Researcher: The target is the bacterial proteic killer suppression protein: MIKSFRDRRTAAIARGTPSRKLPRDIQRTALKKLRQLEAATNLDDLRIPPGNRLEALRGNREGQHSIRINSQWRICFRFHDGDAHDVEIVDYH

The starting nanobody is: QLQLVESGGGLVQAGGSMRLSCAASRNIDIFELGWHRQAPGKQRELVAKIGLFSAKYADSVKGRFTISRDNTKNTVYLQMNSLKVEDTAVYYCAASDLYTFEDYWGQGTQVTVSS

Modelled complex:
């Protein structure tokens, strides 16, 4: 299950609150990916679908993973004990 | 602060059904919500919890109880079917803020299942 959000913007998007800064398609895709994240019981569940491009992050995000929303946006999180923590939608360019 | 008020408890015969409600004093959209229960002489136990998208249940209630939420009414529900005498307890609504990690509890509602 999702146990925490890193920021309030990410939580608002998870609830379906419209954002003027993001296209509706990005928000709909983010919701779909967040549902997959909540349903996951281990990291390997997130390798499907392969478009998630599950990746272990490095540097300042060491200990985090990401799944892709599209070529620009990702969902970053920490995953342990079957739960997702510090869930954040991040602009990667 | 968040206030939680439970309702819908009472007496019910074994095999019967009952629906509990928990009204929140403000928006619950980013909360994990749950129902716990405490029988006399026992520790409080988790019955069901519901996140933003999914729910989990204690093994003792799986297939009989359903947790749901209506964020437009700031309310969480527990539908209890096929009730057993062992379901007799005080039922507590709980909420955990997924951003601040603060926990909130209701004062509880009595459910009594008679044989």
């Amino acid at each position: 299950m999702i146990k925490s959000f890193r920021d309030r913007r990410t939580a608002a998007i998870a609830r379906g609150t419209p954002s003027r800064k993001l296209p509706r398609d990005i928000q709909r895709t983010a919701l779909k990916k967040l549902r997959q994240l909540e349903a996951a019981t281990n990291l390997d569940d997130l390798r499907i679908p392969p478009g998630n491009r599950l990746e272990a992050l490095r540097g300042n995000r060491e200990g985090q993973h990401s799944i892709r929303i599209n070529s620009q946006w990702r969902i970053c999180f920490r995953f342990h004990d079957g739960d997702a923590h510090d869930v954040e939608i991040v602009d990667y360019h | 602060q968040l206030q939680l008020v439970e309702s819908g408890g009472g007496l019910v015969q074994a095999g019967g059904s009952m629906r509990l409600s928990c009204a929140a004093s403000r928006n619950i959209d980013i909360f994990e919500l749950g129902w716990h229960r405490q029988a006399p002489g026992k520790q409080r136990e988790l019955v069901a919890k519901i996140g933003l998208f999914s729910a989990k249940y204690a093994d003792s209630v799986k297939g009989r109880f359903t947790i749901s939420r209506d964020n437009t009414k700031n309310t969480v529900y527990l539908q209890m079917n096929s009730l057993k005498v062992e379901d007799t307890a005080v039922y507590y609504c709980a909420a955990s803020d997924l951003y601040t990690f603060e926990d909130y509890w209701g004062q509880g509602t009595q459910v009594t299942v008679s044989s």

Modeller: All the structures and outcomes here are computed by structure prediction, and none reflects a binding measurement.

Researcher: Numbering sequentially along each chain, what does I50F in the binder's CDR2 do?

Modeller: It ranks lower than the starting design, which remains the template. Ile50 only grazes the target's Met1, and with phenylalanine the complex cannot be placed reliably. The ring may be too bulky for this part of the loop, though that is an inference.

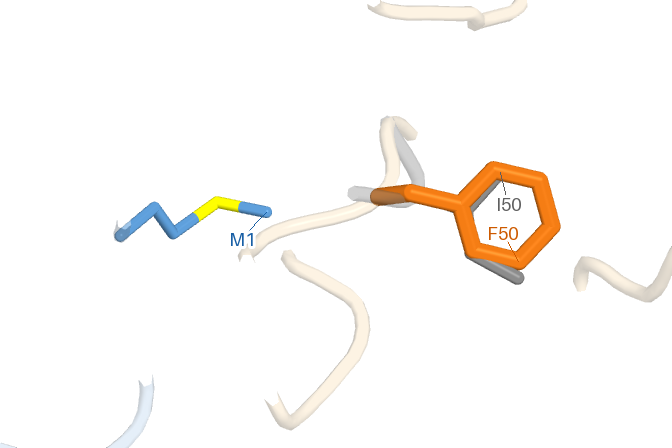
I50F laid onto the template's pose, with the old side chain gray, the new one orange and target Met1 blue. The close-ups each come from a single predicted structure, whose polar contacts are dashed; the text counts only contacts that most of the models share.

Researcher: And K56L, also in CDR2?

Modeller: That ranks lower too. Lys56 rests against the target's Met1, whereas the leucine mutant has no dependable pose. A hydrophobic residue might seem a natural partner for methionine, but a shorter, branched chain may be a poor stand-in for lysine's flexible one.

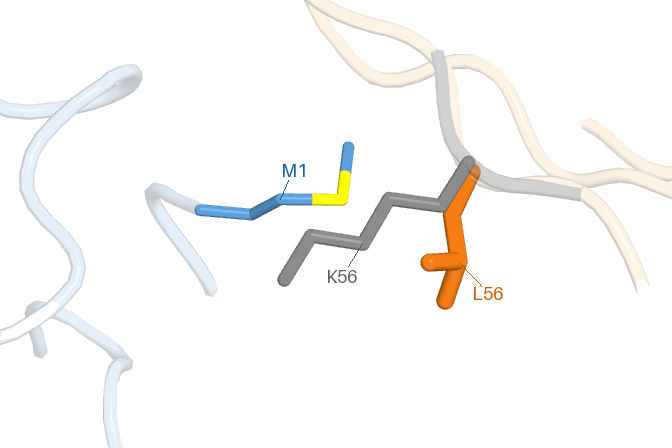
K56L overlaid on the template's pose, beside target Met1.

Researcher: How does L98Y in CDR3 fare?

Modeller: It ranks below the template. Leu98 lies against the target's Lys3 and Phe5, and its backbone hydrogen-bonds to that of Phe5. With tyrosine, the binder's placement becomes uncertain. Backbone pairing requires a close approach, which a larger side chain could obstruct.

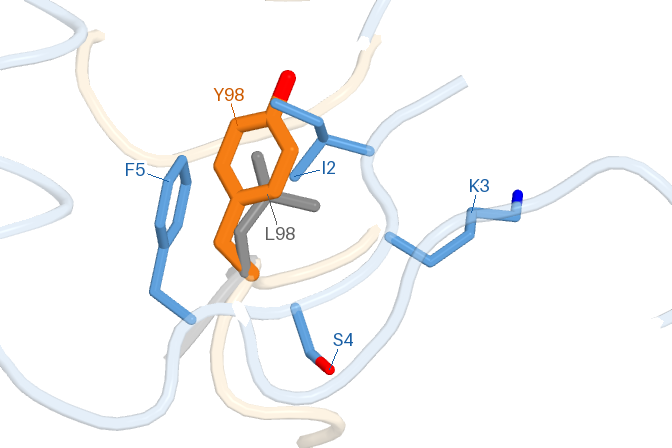
L98Y with target Ile2, Lys3, Ser4 and Phe5.

Researcher: What about its neighbour, Y99L?

Modeller: This mutant ranks far higher and becomes the template. Tyr99 contacts the target's Arg6, Asp7 and Arg8; leucine gives up Arg6, keeps the other two and reaches Ala11 in the helix. Elsewhere, the binder's Ile30 meets target Phe5, its Phe53 meets target Ala14, and its Ser54 gains a backbone hydrogen bond to target Glu38, while its Lys49 leaves target Met1. The smaller side chain plausibly fits the helix better, letting the other loops settle.

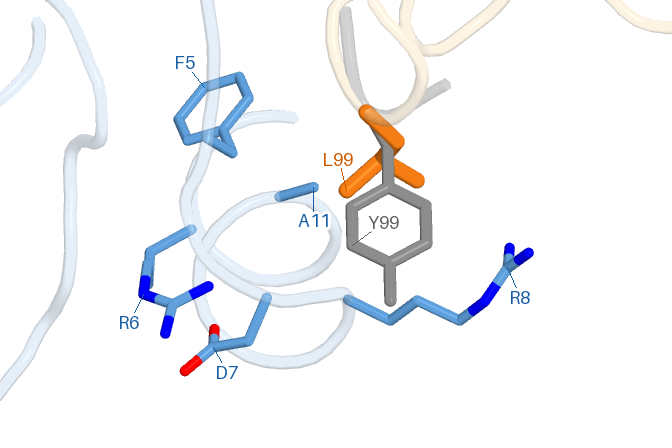
Y99L with target Phe5, Arg6, Asp7, Arg8 and Ala11.

Researcher: What happens with G51R in CDR2?

Modeller: It ranks far lower. Gly51 is just within reach of the target's Met1 and Glu38, and the arginine mutant yields no trustworthy arrangement. Arginine could in principle pair with that glutamate, but there may be no room for it, or the loop may need glycine's backbone freedom.

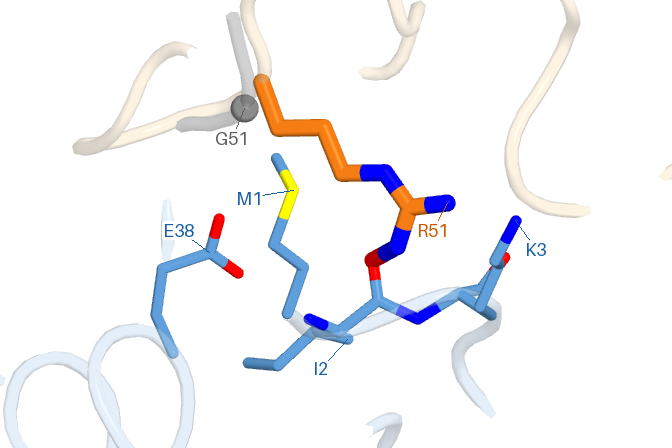
G51R with target Met1, Ile2, Lys3 and Glu38.

Researcher: Back in CDR3, how does L98E compare?

Modeller: Far lower than the template. Leucine's packing on target Lys3 and Phe5 gives way to an uncertain pose, despite the possible attraction between glutamate and lysine. Together with the tyrosine result, this suggests that position 98 needs a moderately sized hydrophobic side chain.

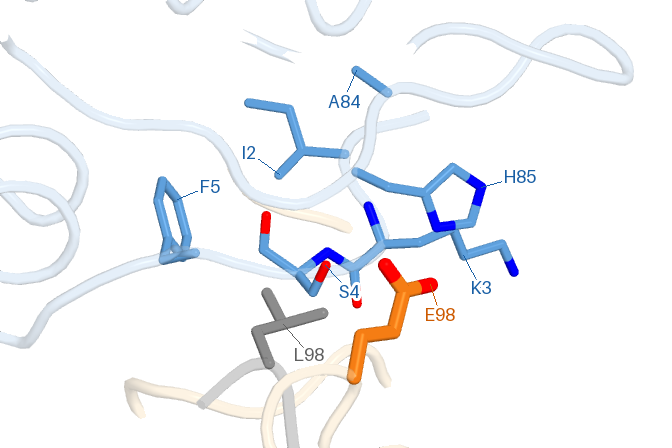
L98E laid onto the template's pose, near target Lys3, Phe5, Ala84 and His85.

Researcher: And I50F on the template that carries Leu99?

Modeller: Here it ranks far lower. Ile50 again only brushes target Met1, and phenylalanine again leaves the pose unresolved. So slight a contact does not explain the drop; isoleucine may instead support the shape of CDR2.

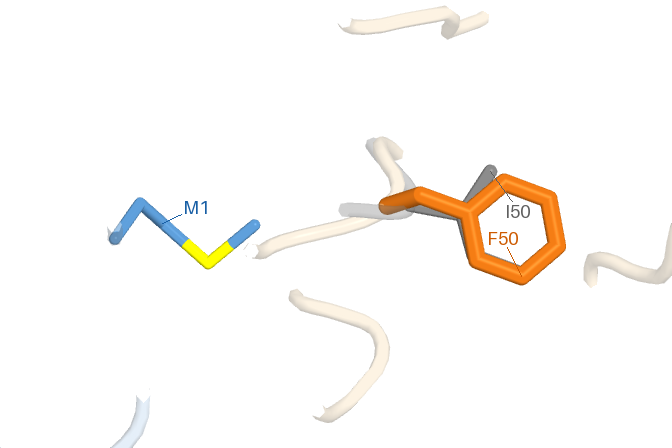
I50F overlaid on the pose of the Leu99 template, beside target Met1.

Researcher: What does the charge reversal K49E in CDR2 do?

Modeller: The mutant ranks lower. Lys49 sits near the target's Lys3, and glutamate turns that like-charge pairing into a salt bridge while also touching target Met1. Binder Lys56 gains a salt bridge to target Asp83, and binder Leu98 reaches target Ser4. However, the binder's Leu52 and Phe53 both lose backbone hydrogen bonds to target Glu38. Those losses may outweigh the improved charge pairing.

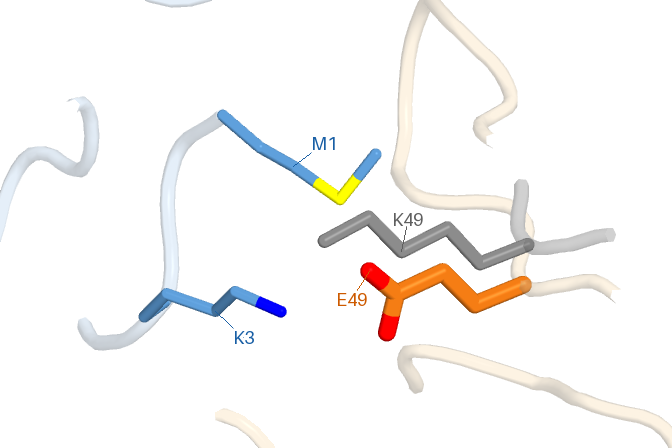
K49E with target Met1 and Lys3.

Researcher: Moving to CDR1, what about D29W?

Modeller: It comes out lower. Asp29 lies against the target's Arg15 and forms a salt bridge with it. Tryptophan touches both Arg15 and Ala11 on that helix, and binder Lys49 regains target Met1, but the salt bridge is gone. The added packing apparently cannot replace it.

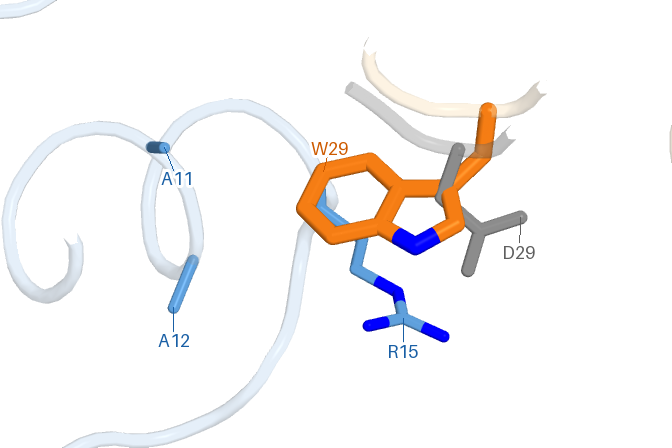
D29W with target Ala11, Ala12 and Arg15.

Researcher: And D29Y?

Modeller: Tyrosine also ranks lower. It stays against target Arg15 without the salt bridge; binder Lys49 picks up target Met1, and binder Phe53 loses target Ala14. Aromatic rings can stack on arginine, yet both results suggest that this one is better served by a small, negatively charged partner.

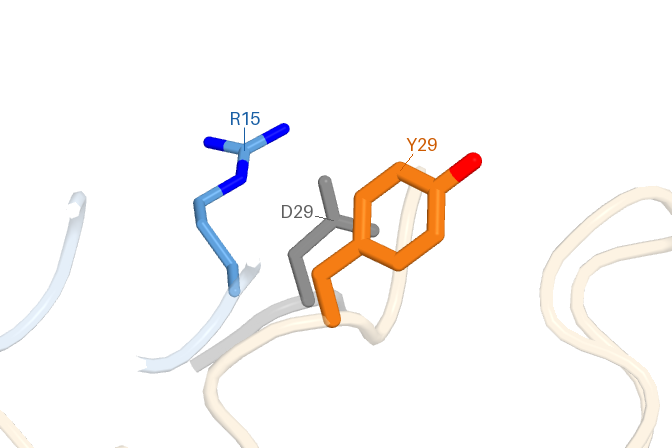
D29Y beside target Arg15.

Researcher: How does E32Q, in the same loop, turn out?

Modeller: It ranks about level, so the template keeps Glu32. The salt bridge to target Lys3 becomes a hydrogen bond from glutamine. Binder Lys49 gains target Met1, while the binder's Phe53 and Ser54 lose backbone hydrogen bonds to target Glu38. A neutral polar partner seems adequate for Lys3, and losing bonds to Glu38 does not always lower the ranking, which keeps the explanation for K49E tentative.

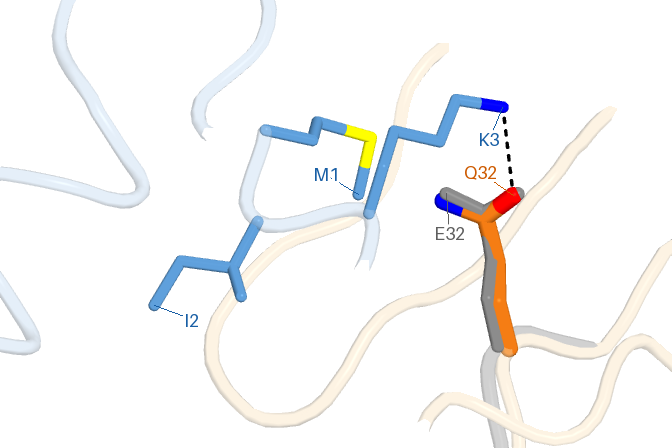
E32Q with target Met1, Ile2 and Lys3.

Researcher: What is the effect of S54V in CDR2?

Modeller: It ranks higher and is carried forward. Ser54 makes both a backbone and a side-chain hydrogen bond to the target's Glu38. Valine keeps the backbone bond and nestles against target Met1, Glu38 and Ala39, although binder Phe53 loses touch with target Ala14 and Leu31. Nonpolar packing at this helix end appears to be worth more than the hydroxyl's bond, which water could also supply.

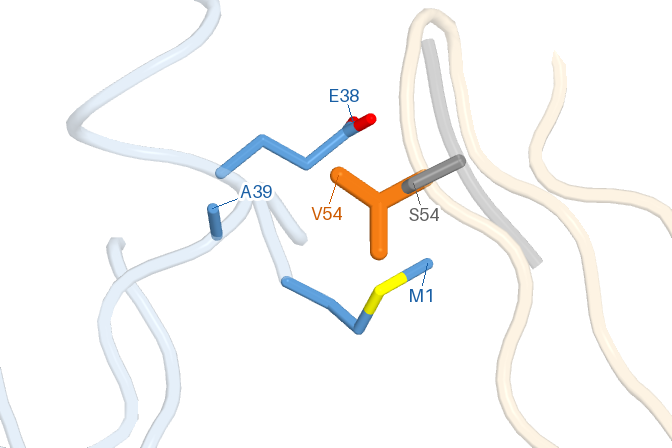
S54V with target Met1, Glu38 and Ala39.

Researcher: What if L99Y now restores the CDR3 tyrosine?

Modeller: The reversion ranks lower. Tyrosine keeps the contacts with target Asp7 and Arg8 but lacks leucine's with Ala11. The same preference thus appears in both directions, supporting the idea that leucine's fit against the helix matters.

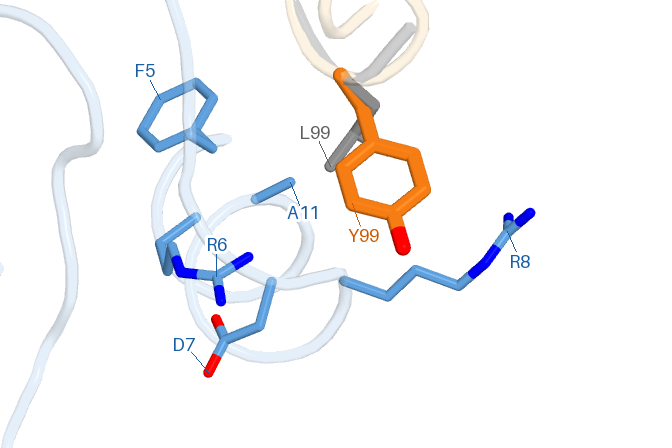
L99Y with target Phe5, Arg6, Asp7, Arg8 and Ala11.

Researcher: How about K56Q in CDR2?

Modeller: That places lower than the template. Glutamine rests on target Met1 as lysine does, and binder Phe53 even recovers target Leu31. The substitution removes a positive charge, but the contacts do not account for the decline.

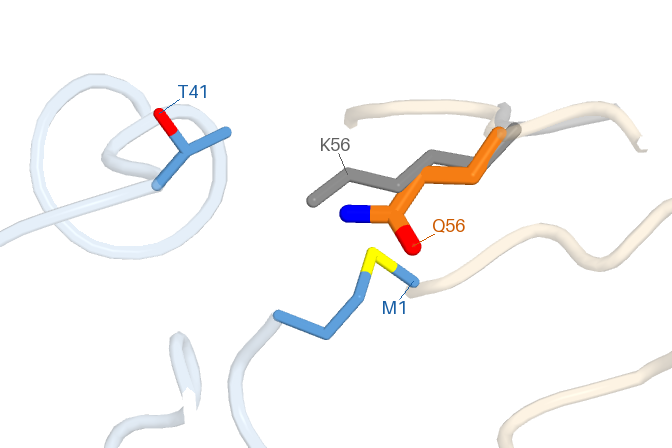
K56Q with target Met1 and Thr41.

Researcher: And F101K in CDR3?

Modeller: This one ranks higher and becomes the template. Phe101 leans on the target's Ser4. Lysine preserves that contact and adds a salt bridge to target Asp86, while binder Phe53 regains target Leu31. Lysine probably suits these target loops because its hydrocarbon stem can pack while its charged tip reaches the acid.

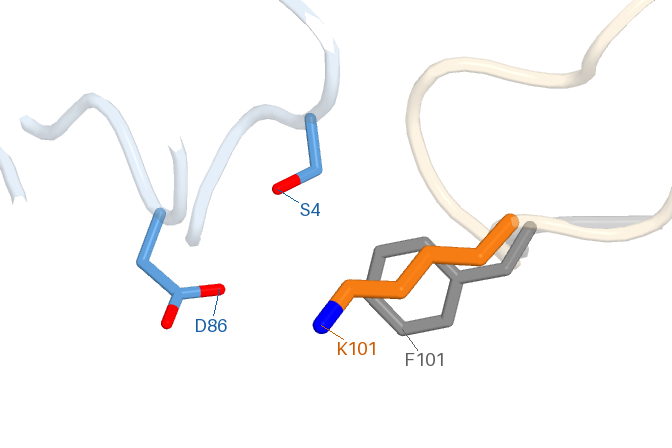
F101K with target Ser4 and Asp86.

Researcher: What does I50D do in CDR2?

Modeller: It ranks far lower. Isoleucine's faint contact with target Met1 disappears, and aspartate finds no lasting partner on the target. The binder's Asp29 and Ile30 stop packing against target Arg15, and its Glu32 leaves target Met1. In exchange, Arg15 gains a backbone hydrogen bond with Asp29 and a contact with binder Leu52, and binder Phe53 meets target Ala14. Such scattered shifts suggest that Ile50 helps position the loops, a job neither a charged nor an aromatic replacement seems to do.

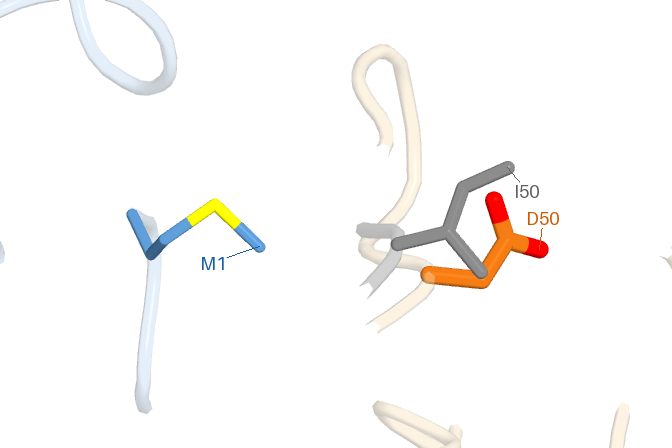
I50D beside target Met1.

Researcher: How does F53M, further along that loop, rank?

Modeller: Lower. Phe53 spans Leu31, Leu34, Arg35 and Glu38 on a target helix and makes a backbone hydrogen bond to Glu38. Methionine retains only the packing on Arg35 and Glu38, though binder Leu99 gains target Phe5. The broad ring likely covers the target's two leucines in a way that a slender chain cannot.

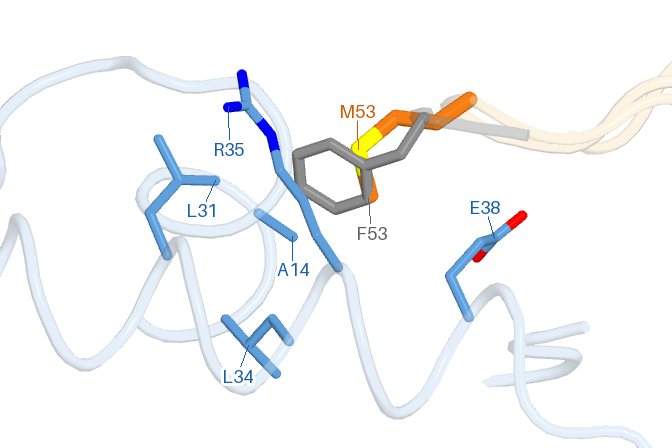
F53M with target Ala14, Leu31, Leu34, Arg35 and Glu38.

Researcher: What about K56M?

Modeller: The ranking is essentially unchanged, and Lys56 stays. Methionine loses lysine's contact with target Met1 and makes no consistent new one. Since glutamine keeps that contact yet ranks lower, neither the contact nor the charge explains this position. A long, unbranched chain may be what lysine and methionine offer over leucine and glutamine, although the templates differ between these mutants.

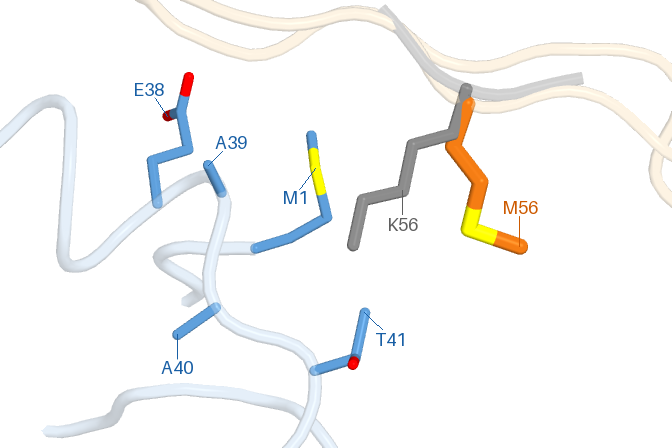
K56M with target Met1, Glu38, Ala39, Ala40 and Thr41.

Researcher: And I30L in CDR1?

Modeller: It ranks about the same and is not carried forward. Both isoleucine and leucine sit against the target's Ala11 and Arg15. They match in size and hydrophobicity, and this spot seems indifferent to where the chain branches.

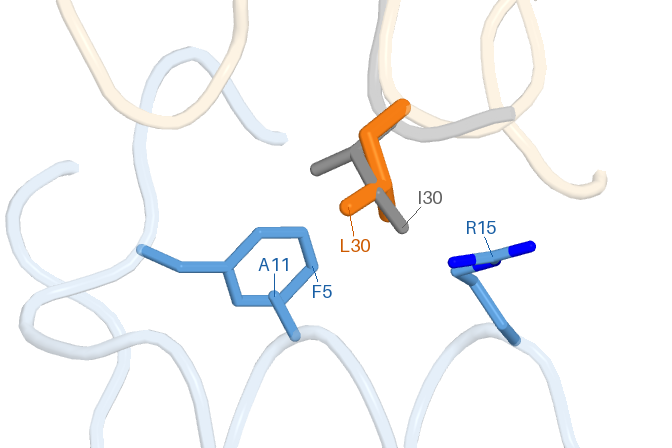
I30L with target Phe5, Ala11 and Arg15.

Researcher: Which design ranks highest overall?

Modeller: The Y99L/S54V/F101K mutant, which ranks far higher than the start and has a confidently predicted interface: QLQLVESGGGLVQAGGSMRLSCAASRNIDIFELGWHRQAPGKQRELVAKIGLFVAKYADSVKGRFTISRDNTKNTVYLQMNSLKVEDTAVYYCAASDLLTKEDYWGQGTQVTVSS

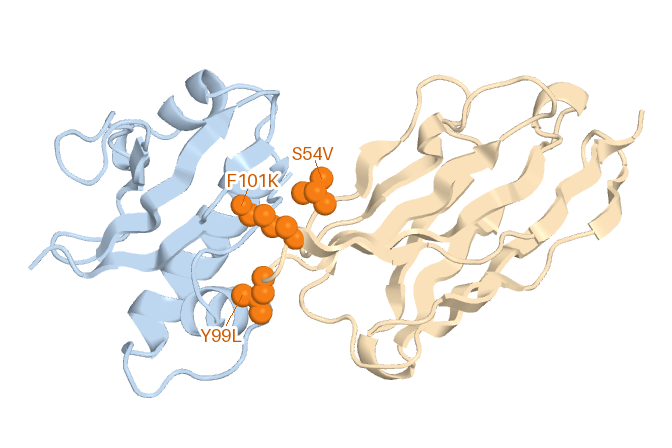
The whole final complex, with the target pale blue, the binder pale orange and the Y99L/S54V/F101K side chains as orange spheres.

Researcher: What does this target want from a binder?

Modeller: The predictions favor closely fitted hydrophobic side chains and backbone hydrogen bonds, supported by specific charge pairs. In CDR3, that means Leu98 against target Lys3 and Phe5, with its backbone paired to Phe5, leucine at 99 against target Arg8 and Ala11, and lysine at 101 reaching target Asp86.

In CDR2, the binder's Leu52, Phe53 and Val54 all make backbone hydrogen bonds to target Glu38. An aromatic ring is favored at 53, over the target's Leu31 and Leu34, and a small hydrophobic residue at 54, beside target Ala39. In CDR1, the preference is for aspartate at 29 facing target Arg15, while 30 accepts isoleucine or leucine, and 32 accepts glutamate or glutamine opposite target Lys3.

The predictions disfavor aromatic replacements at binder positions 29, 50, 98 and 99, acidic ones at 49, 50 and 98, arginine at 51, and leucine or glutamine at 56. They favor keeping Ile50 and Gly51, little as these touch the target, and they show that a new salt bridge has to be judged alongside what shifts elsewhere in the interface.